User: The target is an IPExxxVDY family protein from Riemerella.

Target sequence: MKDNKIFLDIEEEEISIGLLRLSRKIQDCELFFNINLLNSFKFSREKDFILKKGGRLYLFVQYQTYDEITKCTYSFIANKFYDTKLEDGTHYDLFSNLVEEVYLLPEYRDVDYILLTKDFLYDFSVILLPSSLVFPIQEISLSPEQELYQTIQYYE

Starting minibinder: NRRRRARRRAIRALRFIKRTLVQLYRDGEISEATLRRTVSQLYDTLEIVESGEVRRLSVAFRVPFNDGDELIYDFTYSPEEGEATLRQRLEPRQ

Computed backbone of the complex, before any changes:
Amino acid sequence: MKDNKIFLDIEEEEISIGLLRLSRKIQDCELFFNINLLNSFKFSREKDFILKKGGRLYLFVQYQTYDEITKCTYSFIANKFYDTKLEDGTHYDLFSNLVEEVYLLPEYRDVDYILLTKDFLYDFSVILLPSSLVFPIQEISLSPEQELYQTIQYYE
Amino acid sequence: NRRRRARRRAIRALRFIKRTLVQLYRDGEISEATLRRTVSQLYDTLEIVESGEVRRLSVAFRVPFNDGDELIYDFTYSPEEGEATLRQRLEPRQ
């Protein structure tokens, strides 16, 4: 009988997130309808993820589910804010009519949704995805220096 | 800090077990009942680790395959020594 030790070396307090890219332009409701057809758990639209930047609030579409079999909560958050035209009047700059694109991960502008969880025992591969609509999820690590890391830690 | 290191190692061990269980289930090697039971045991163990009240914990996660073999994870957690370990072994059908 072989007894194998599994090495548990982790030196940094990083968190992993998933990057989801659509293979074609579809609305959030169509995407999550198709994801929900493949899974025993159902993603539903929840409170928007809010980012405060430069005195403005930016809203990002958020879908969440709880997988009762594996006991994990997962969130998909749109990487690009949706334009609500949140104008406060005269204290904004002279370019208030300019469209400014805001991303949660500006270095990954081609990413449509960010996948995350606060659960310690997560496994993103649990989520079955429609291969005709999305590319395979890319996992990346966020370090404490990154803005999104700090935003996720305080988001509730 | 030894306690924090042990905790991180324990979480990584429990996550590794869960990831393996999900893969075994997808491959048809274990039943949904086995998956559910073992996942529940993993979260019970995590709750004990997170309580901060245990000085030493040893748990065996027994994972029976559909063909009768059994995969066993031996987990130990010793926060005062800054240690958590995970070992696996396969016991063939009797």
């Amino acid at each position: 009988m072989k007894d194998n030790k599994i090495f548990l070396d982790i030196e940094e307090e990083e968190i992993s997130i998933g990057l989801l890219r659509l293979s074609r332009k579809i609305q959030d409701c169509e995407l999550f309808f198709n994801i929900n057809l493949l899974n025993s758990f159902k993603f539903s639209r929840e409170k928007d993820f809010i980012l405060k930047k430069g005195g403005r609030l930016y809203l990002f579409v958020q879908y969440q589910t709880y997988d009762e079999i594996t006991k994990c909560t997962y969130s998909f958050i749109a990487n690009k804010f949706y334009d609500t035209k949140l104008e406060d009047g005269t204290h904004y700059d002279l370019f208030s009519n300019l469209v400014e694109e805001v991303y949660l991960l500006p270095e990954y502008r081609d990413v449509d949704y960010i996948l995350l969880t606060k659960d310690f025992l997560y496994d993103f591969s649990v989520i079955l995805l429609p291969s005709s609509l999305v590319f395979p999820i890319q996992e990346i690590s966020l370090s404490p220096e990154q803005e999104l890391y700090q935003t996720i830690q305080y988001y509730e | 800090n030894r306690r924090r290191r042990a905790r991180r190692r324990a979480i990584r061990a429990l996550r590794f077990i869960k990831r393996t269980l999900v893969q075994l289930y997808r491959d048809g090697e274990i039943s949904e009942a086995t998956l559910r039971r073992t996942v529940s045991q993993l979260y019970d163990t995590l709750e004990i680790v997170e309580s901060g009240e245990v000085r030493r914990l040893s748990v065996a996660f027994r994972v029976p395959f559909n063909d009768g073999d059994e995969l066993i994870y031996d987990f130990t957690y010793s926060p005062e020594e800054g240690e958590a370990t995970l070992r696996q072994r396969l016991e063939p059908r009797q």

Model: The structures and binding outcomes discussed here are all computed predictions, not measurements.

User: Binder Arg87, on strand 3, lies against target Asp3 and Lys5. Does R87Y strengthen binding?

Model: No, predicted binding stays about the same. Tyr87 removes a positive charge beside target Lys5 and still touches it, but loses Asp3, so the effects may cancel. The starting design remains the parent sequence.

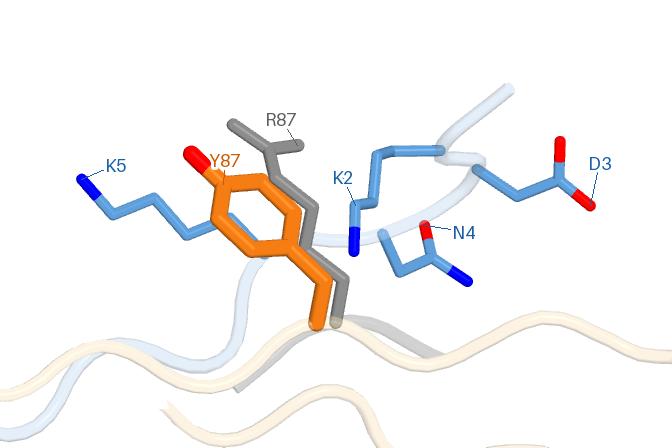
R87Y near target Asp3 and Lys5, with the old side chain gray, the new one orange and target residues blue. These views use one predicted model apiece and draw its polar contacts as dashes; the text follows the consensus of the predictions, so the two can differ.

User: Binder Lys18, on helix 1, hydrogen-bonds to the backbone of target Thr70 and Leu121. In what direction, if any, would K18R move binding?

Model: Sharply downward, by prediction, with no reliable bound structure. The charge is unchanged, so arginine's broader tip probably fits poorly between those backbone groups.

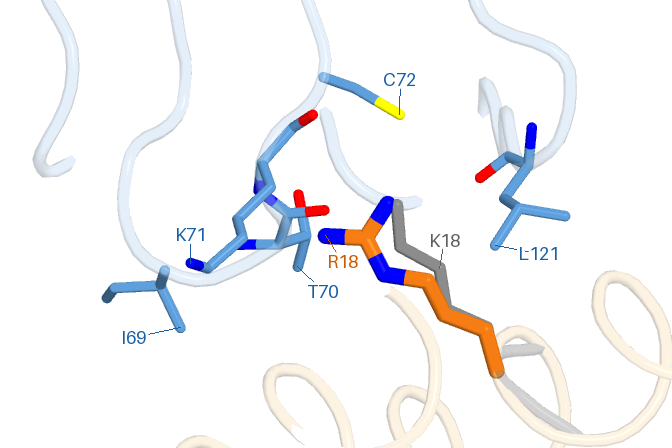
K18R overlaid on the parent's pose, near target Thr70 and Leu121.

User: Binder Arg12 touches target Leu8 and Ile10. Binder Tyr43, on helix 2, meets target Leu121 and hydrogen-bonds to Asp119 and the Lys71 backbone. True or false: R12L with Y43M would cost some binding.

Model: True, much of the predicted binding is lost, and the mutant's placement is uncertain. Methionine cannot replace tyrosine's hydrogen bonds, though either mutation could be responsible.

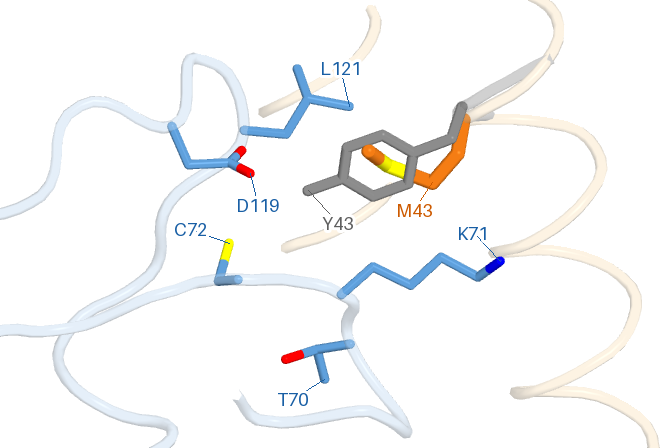
Y43M overlaid on the parent's pose, near target Lys71, Asp119 and Leu121.

User: Binder Val39, on helix 2, rests against target Thr70 and Lys71. Does a mutant with R12V and V39D bind more tightly than the parent sequence?

Model: No, it is predicted to bind far less tightly, without a dependable pose. Burying aspartate's charge may be costly, and binder Val12 may be too short to preserve arginine's contacts.

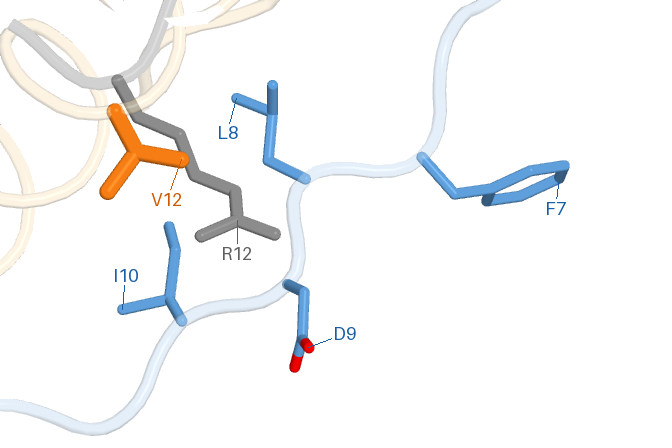
R12V beside target Leu8 and Ile10.

User: Would ordering Y43R with R87Q, changing the residues facing target Asp119 and Lys5 respectively, give me a better binder?

Model: No, a much worse binder is predicted, and its contacts are unresolved. Arginine could complement target Asp119, but may not replace the packing of tyrosine's ring. The share due to R87Q is unknown.

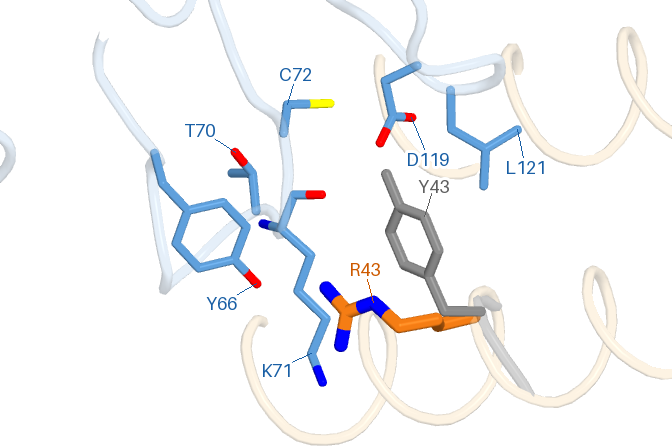
Y43R overlaid on the parent's pose, near target Lys71, Asp119 and Leu121.

User: Binder Phe16, on helix 1, contacts target Ile6, while binder Leu90, on strand 3, grazes target Met1 and Lys2. Does the mutant with F16W and L90Y lose affinity?

Model: Yes, predicted affinity is lost, and no clear binding arrangement emerges. Both side chains grow, so crowding is plausible, perhaps around target Ile6.

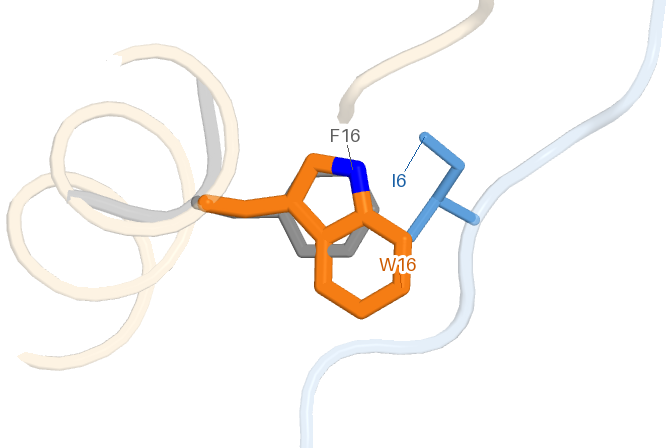
F16W beside target Ile6.

User: Returning to the residues against target Leu8 and Asp119, does R12W with Y43T strengthen binding?

Model: No, modelled binding gets weaker, and the pose is unreliable. Threonine probably cannot reach tyrosine's hydrogen-bond partners, although tryptophan's bulk could also contribute.

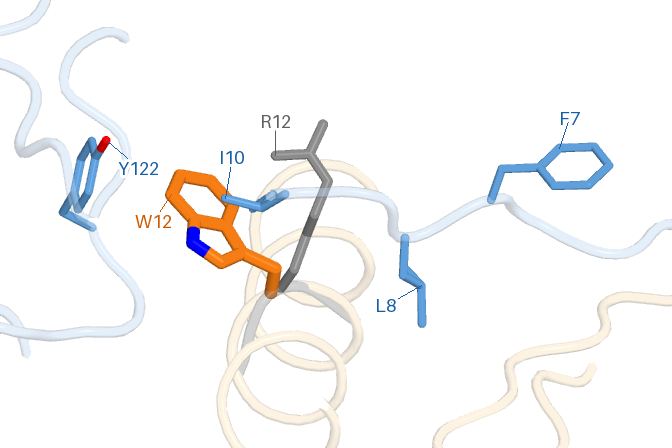
R12W overlaid on the parent's pose, near target Leu8, Ile10 and Tyr122.

User: On helix 1, binder Leu14 touches target Leu121, and binder Val22 touches target Val126. Which way, if any, would L14A and V22M, plus R87A beside target Lys5, move binding?

Model: Steeply downward in the prediction, leaving no trustworthy contacts. The alanines remove packing surface and methionine may crowd target Val126, but these effects cannot be separated. The parent sequence is still the starting one.

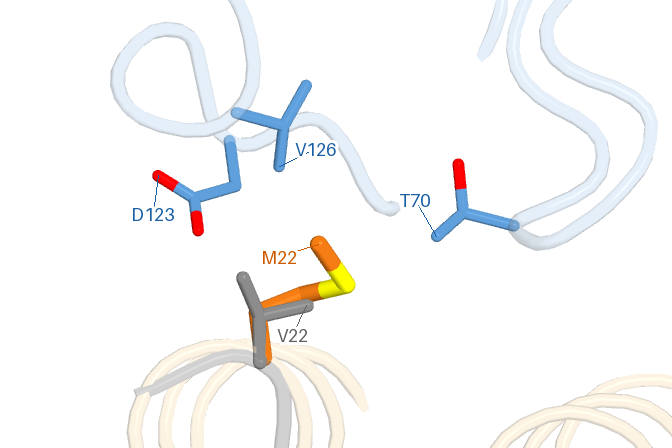
V22M near target Thr70, Asp123 and Val126.

User: Binder Gln23, on helix 1, has no consistent target contact, while Phe16 and Arg87 face target Ile6 and Lys5. True or false: combining F16Y, Q23R and R87Y would cost some binding.

Model: False; predicted binding rises greatly, and this becomes the parent sequence. Binder Tyr16 keeps target Ile6, binder Tyr87 lies against target Asp3 and Lys5, and binder Arg23 finds no steady partner. Target Asp3 also gains contact with binder Arg89, though it now sits near the like-charged binder Asp74. These contacts do not readily explain the gain. Since R87Y alone is neutral, the other mutations or the combination presumably matter.

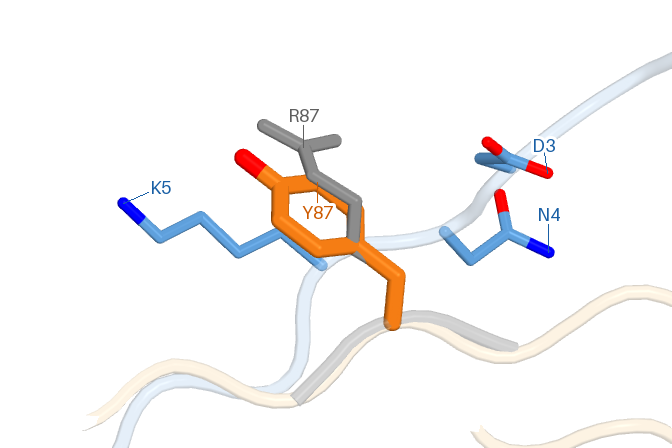
R87Y beside target Asp3, Asn4 and Lys5.

User: Binder Arg26, on helix 1, hydrogen-bonds to the backbone of target Ser125 and Val126. Does the R26I mutant bind more tightly than the new parent sequence?

Model: No, far less tightly, as modelled. Binder Ile26 makes no lasting target contact, probably because its side chain is shorter and cannot donate hydrogen bonds.

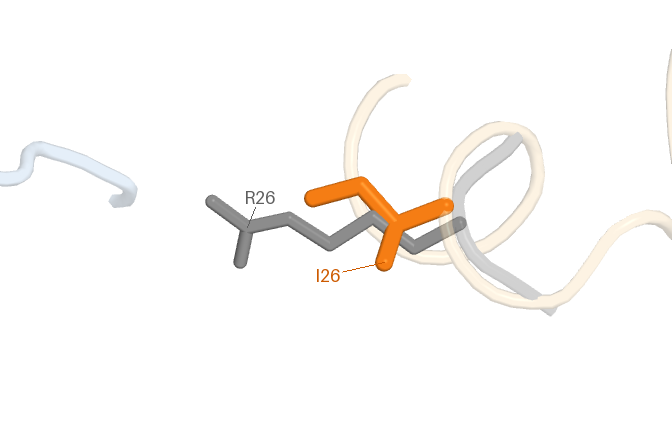
R26I, with the parent binder overlaid on the mutant's pose.

User: Binder Ser40, on helix 2, only brushes target Lys71. Would ordering S40D give me a better binder?

Model: Yes, a better binder is predicted. Asp40 forms a salt bridge with target Lys71, which likely turns a marginal contact into a useful attraction. S40D joins the parent sequence.

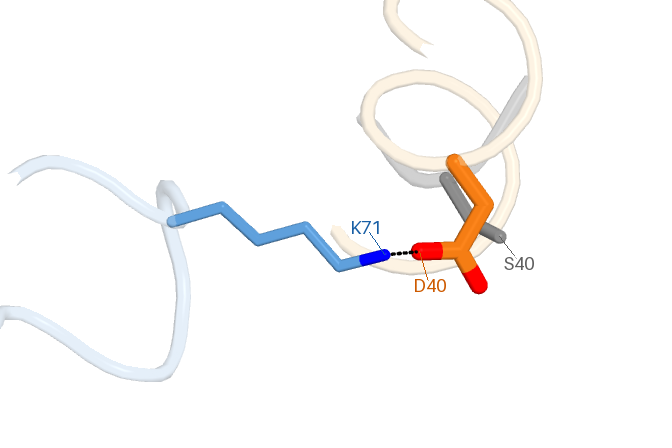
S40D beside target Lys71.

User: On helix 1, binder Arg8 rests against target Glu13, and binder Leu21 has no steady target contact. Does the mutant with R8L and L21A lose affinity?

Model: No, it gains predicted affinity, and both mutations are carried forward. Binder Leu8 touches target Ile10 as well as Glu13, while binder Arg26 loses its hold on target Val126. The added hydrophobic contact may explain the gain, but L21A could act indirectly.

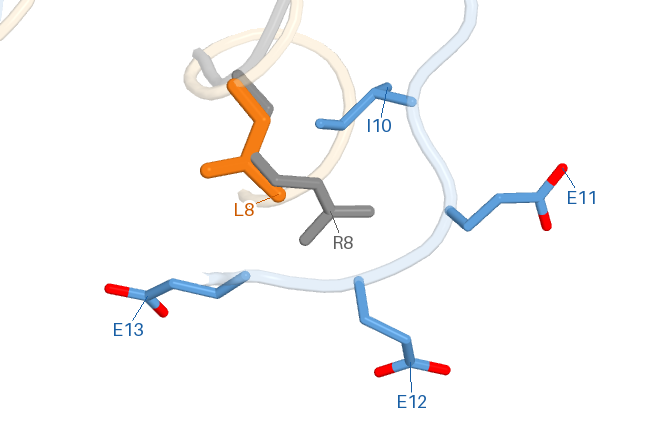
R8L near target Ile10 and Glu13.

User: Binder Arg15, on helix 1, hydrogen-bonds to the target's Phe120 backbone and lies along its Leu121 and Tyr122. Does R15L strengthen binding?

Model: No, computed binding gets much weaker, with no convincing pose. Leucine offers hydrophobic surface but lacks arginine's reach and hydrogen-bonding tip, which this site probably needs.

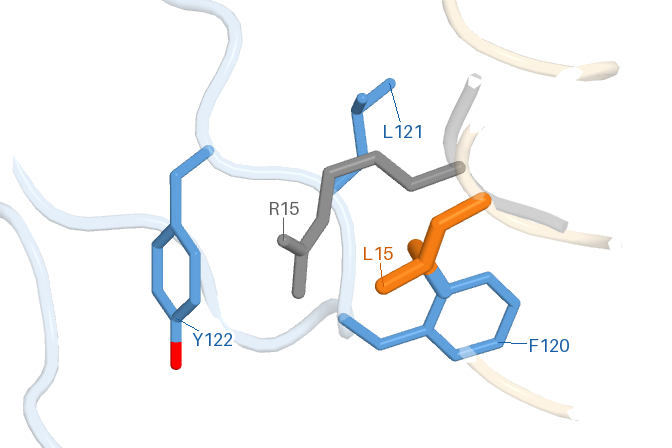
R15L beside target Phe120, Leu121 and Tyr122.

User: Binder Arg12 now touches target Leu8 and hydrogen-bonds to the Asp9 backbone. Binder Leu86, on strand 3, meets target Ile6 through both packing and a backbone hydrogen bond. In what direction, if any, would R12I with L86Y move binding?

Model: Downward, by prediction, so neither is kept. Binder Ile12 only skims target Ile10, and binder Tyr86 has no stable contact. Binder Arg4, Ala13 and Tyr16 also lose target Glu13, Leu8 and Ile6, respectively. This suggests the target's N-terminal stretch loosens, through either mutation or both.

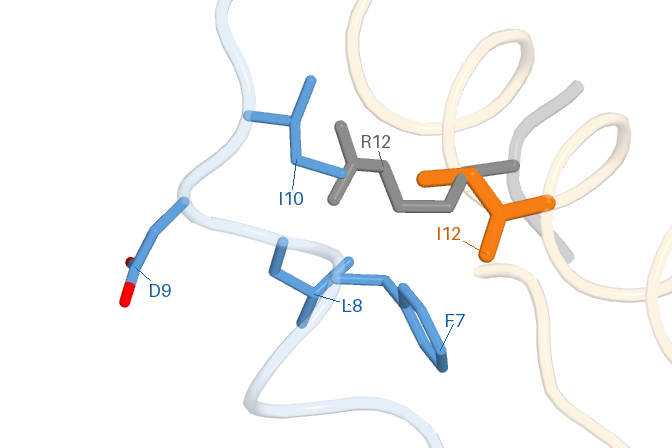
R12I near target Leu8, Asp9 and Ile10.

User: Binder Arg9, on helix 1, contacts target Leu8 and Ile10, while binder Glu50, on helix 2, just reaches target Phe120. True or false: R9L with E50L would cost some binding.

Model: False; predicted binding is retained at about the same level, and the parent sequence stays. Binder Leu9 keeps the same partners and Leu50 settles against target Phe120, but binder Leu8 loses target Glu13. Small gains and losses may balance.

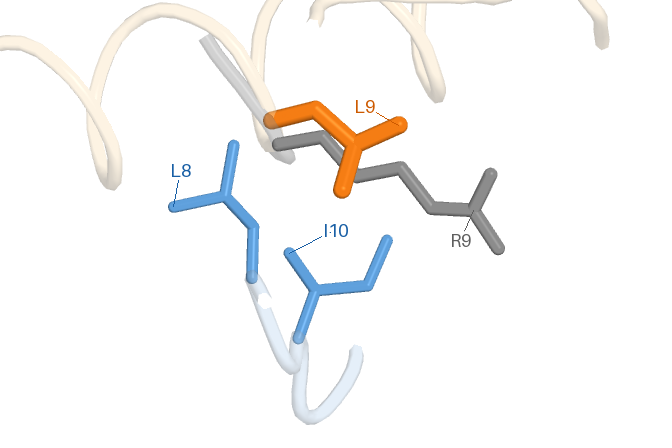
R9L beside target Leu8 and Ile10.

User: Which design comes out best overall?

Model: The one carrying R8L, F16Y, L21A, Q23R, S40D and R87Y. It is predicted to bind far better than the start, with a confidently modelled interface.

Final sequence: NRRRRARLRAIRALRYIKRTAVRLYRDGEISEATLRRTVDQLYDTLEIVESGEVRRLSVAFRVPFNDGDELIYDFTYSPEEGEATLYQRLEPRQ

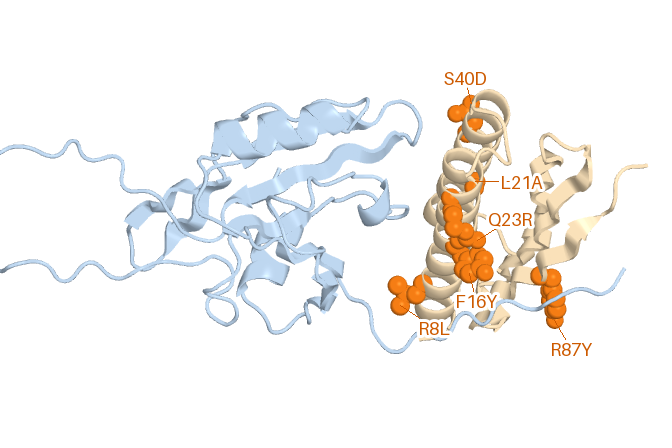
The final complex, with the target pale blue, the binder pale orange and side chains that differ from the start as orange spheres.

User: What does this target want from a binder?

Model: The predictions favor long hydrogen-bond donors on helix 1 that reach the target's backbone: binder Arg15 to target Phe120, Lys18 to target Thr70 and Leu121, and Arg26 to target Ser125. On helix 2, they favor an acidic Asp40 opposite target Lys71. Single mutations support each of these.

Combined mutations give less direct support for the binder's aromatic, hydrogen-bonding Tyr43, its long Arg12, and hydrophobic packing by its Leu8, Leu14, Val22 and Val39. Binder Leu86 and Gln88 pair with the backbone of target Ile6 and Asn4, with binder Tyr16 and Tyr87 packing alongside. Those tyrosines are best kept with Arg23, and binder Leu8 with Ala21, because their predicted gains come in groups.

The predictions argue against aliphatic replacements at binder positions 15 and 26, and even against arginine at 18. More tentatively, they disfavor replacing Arg12 or Tyr43, placing aspartate at 39, or introducing tryptophan at 16 or tyrosine at 86.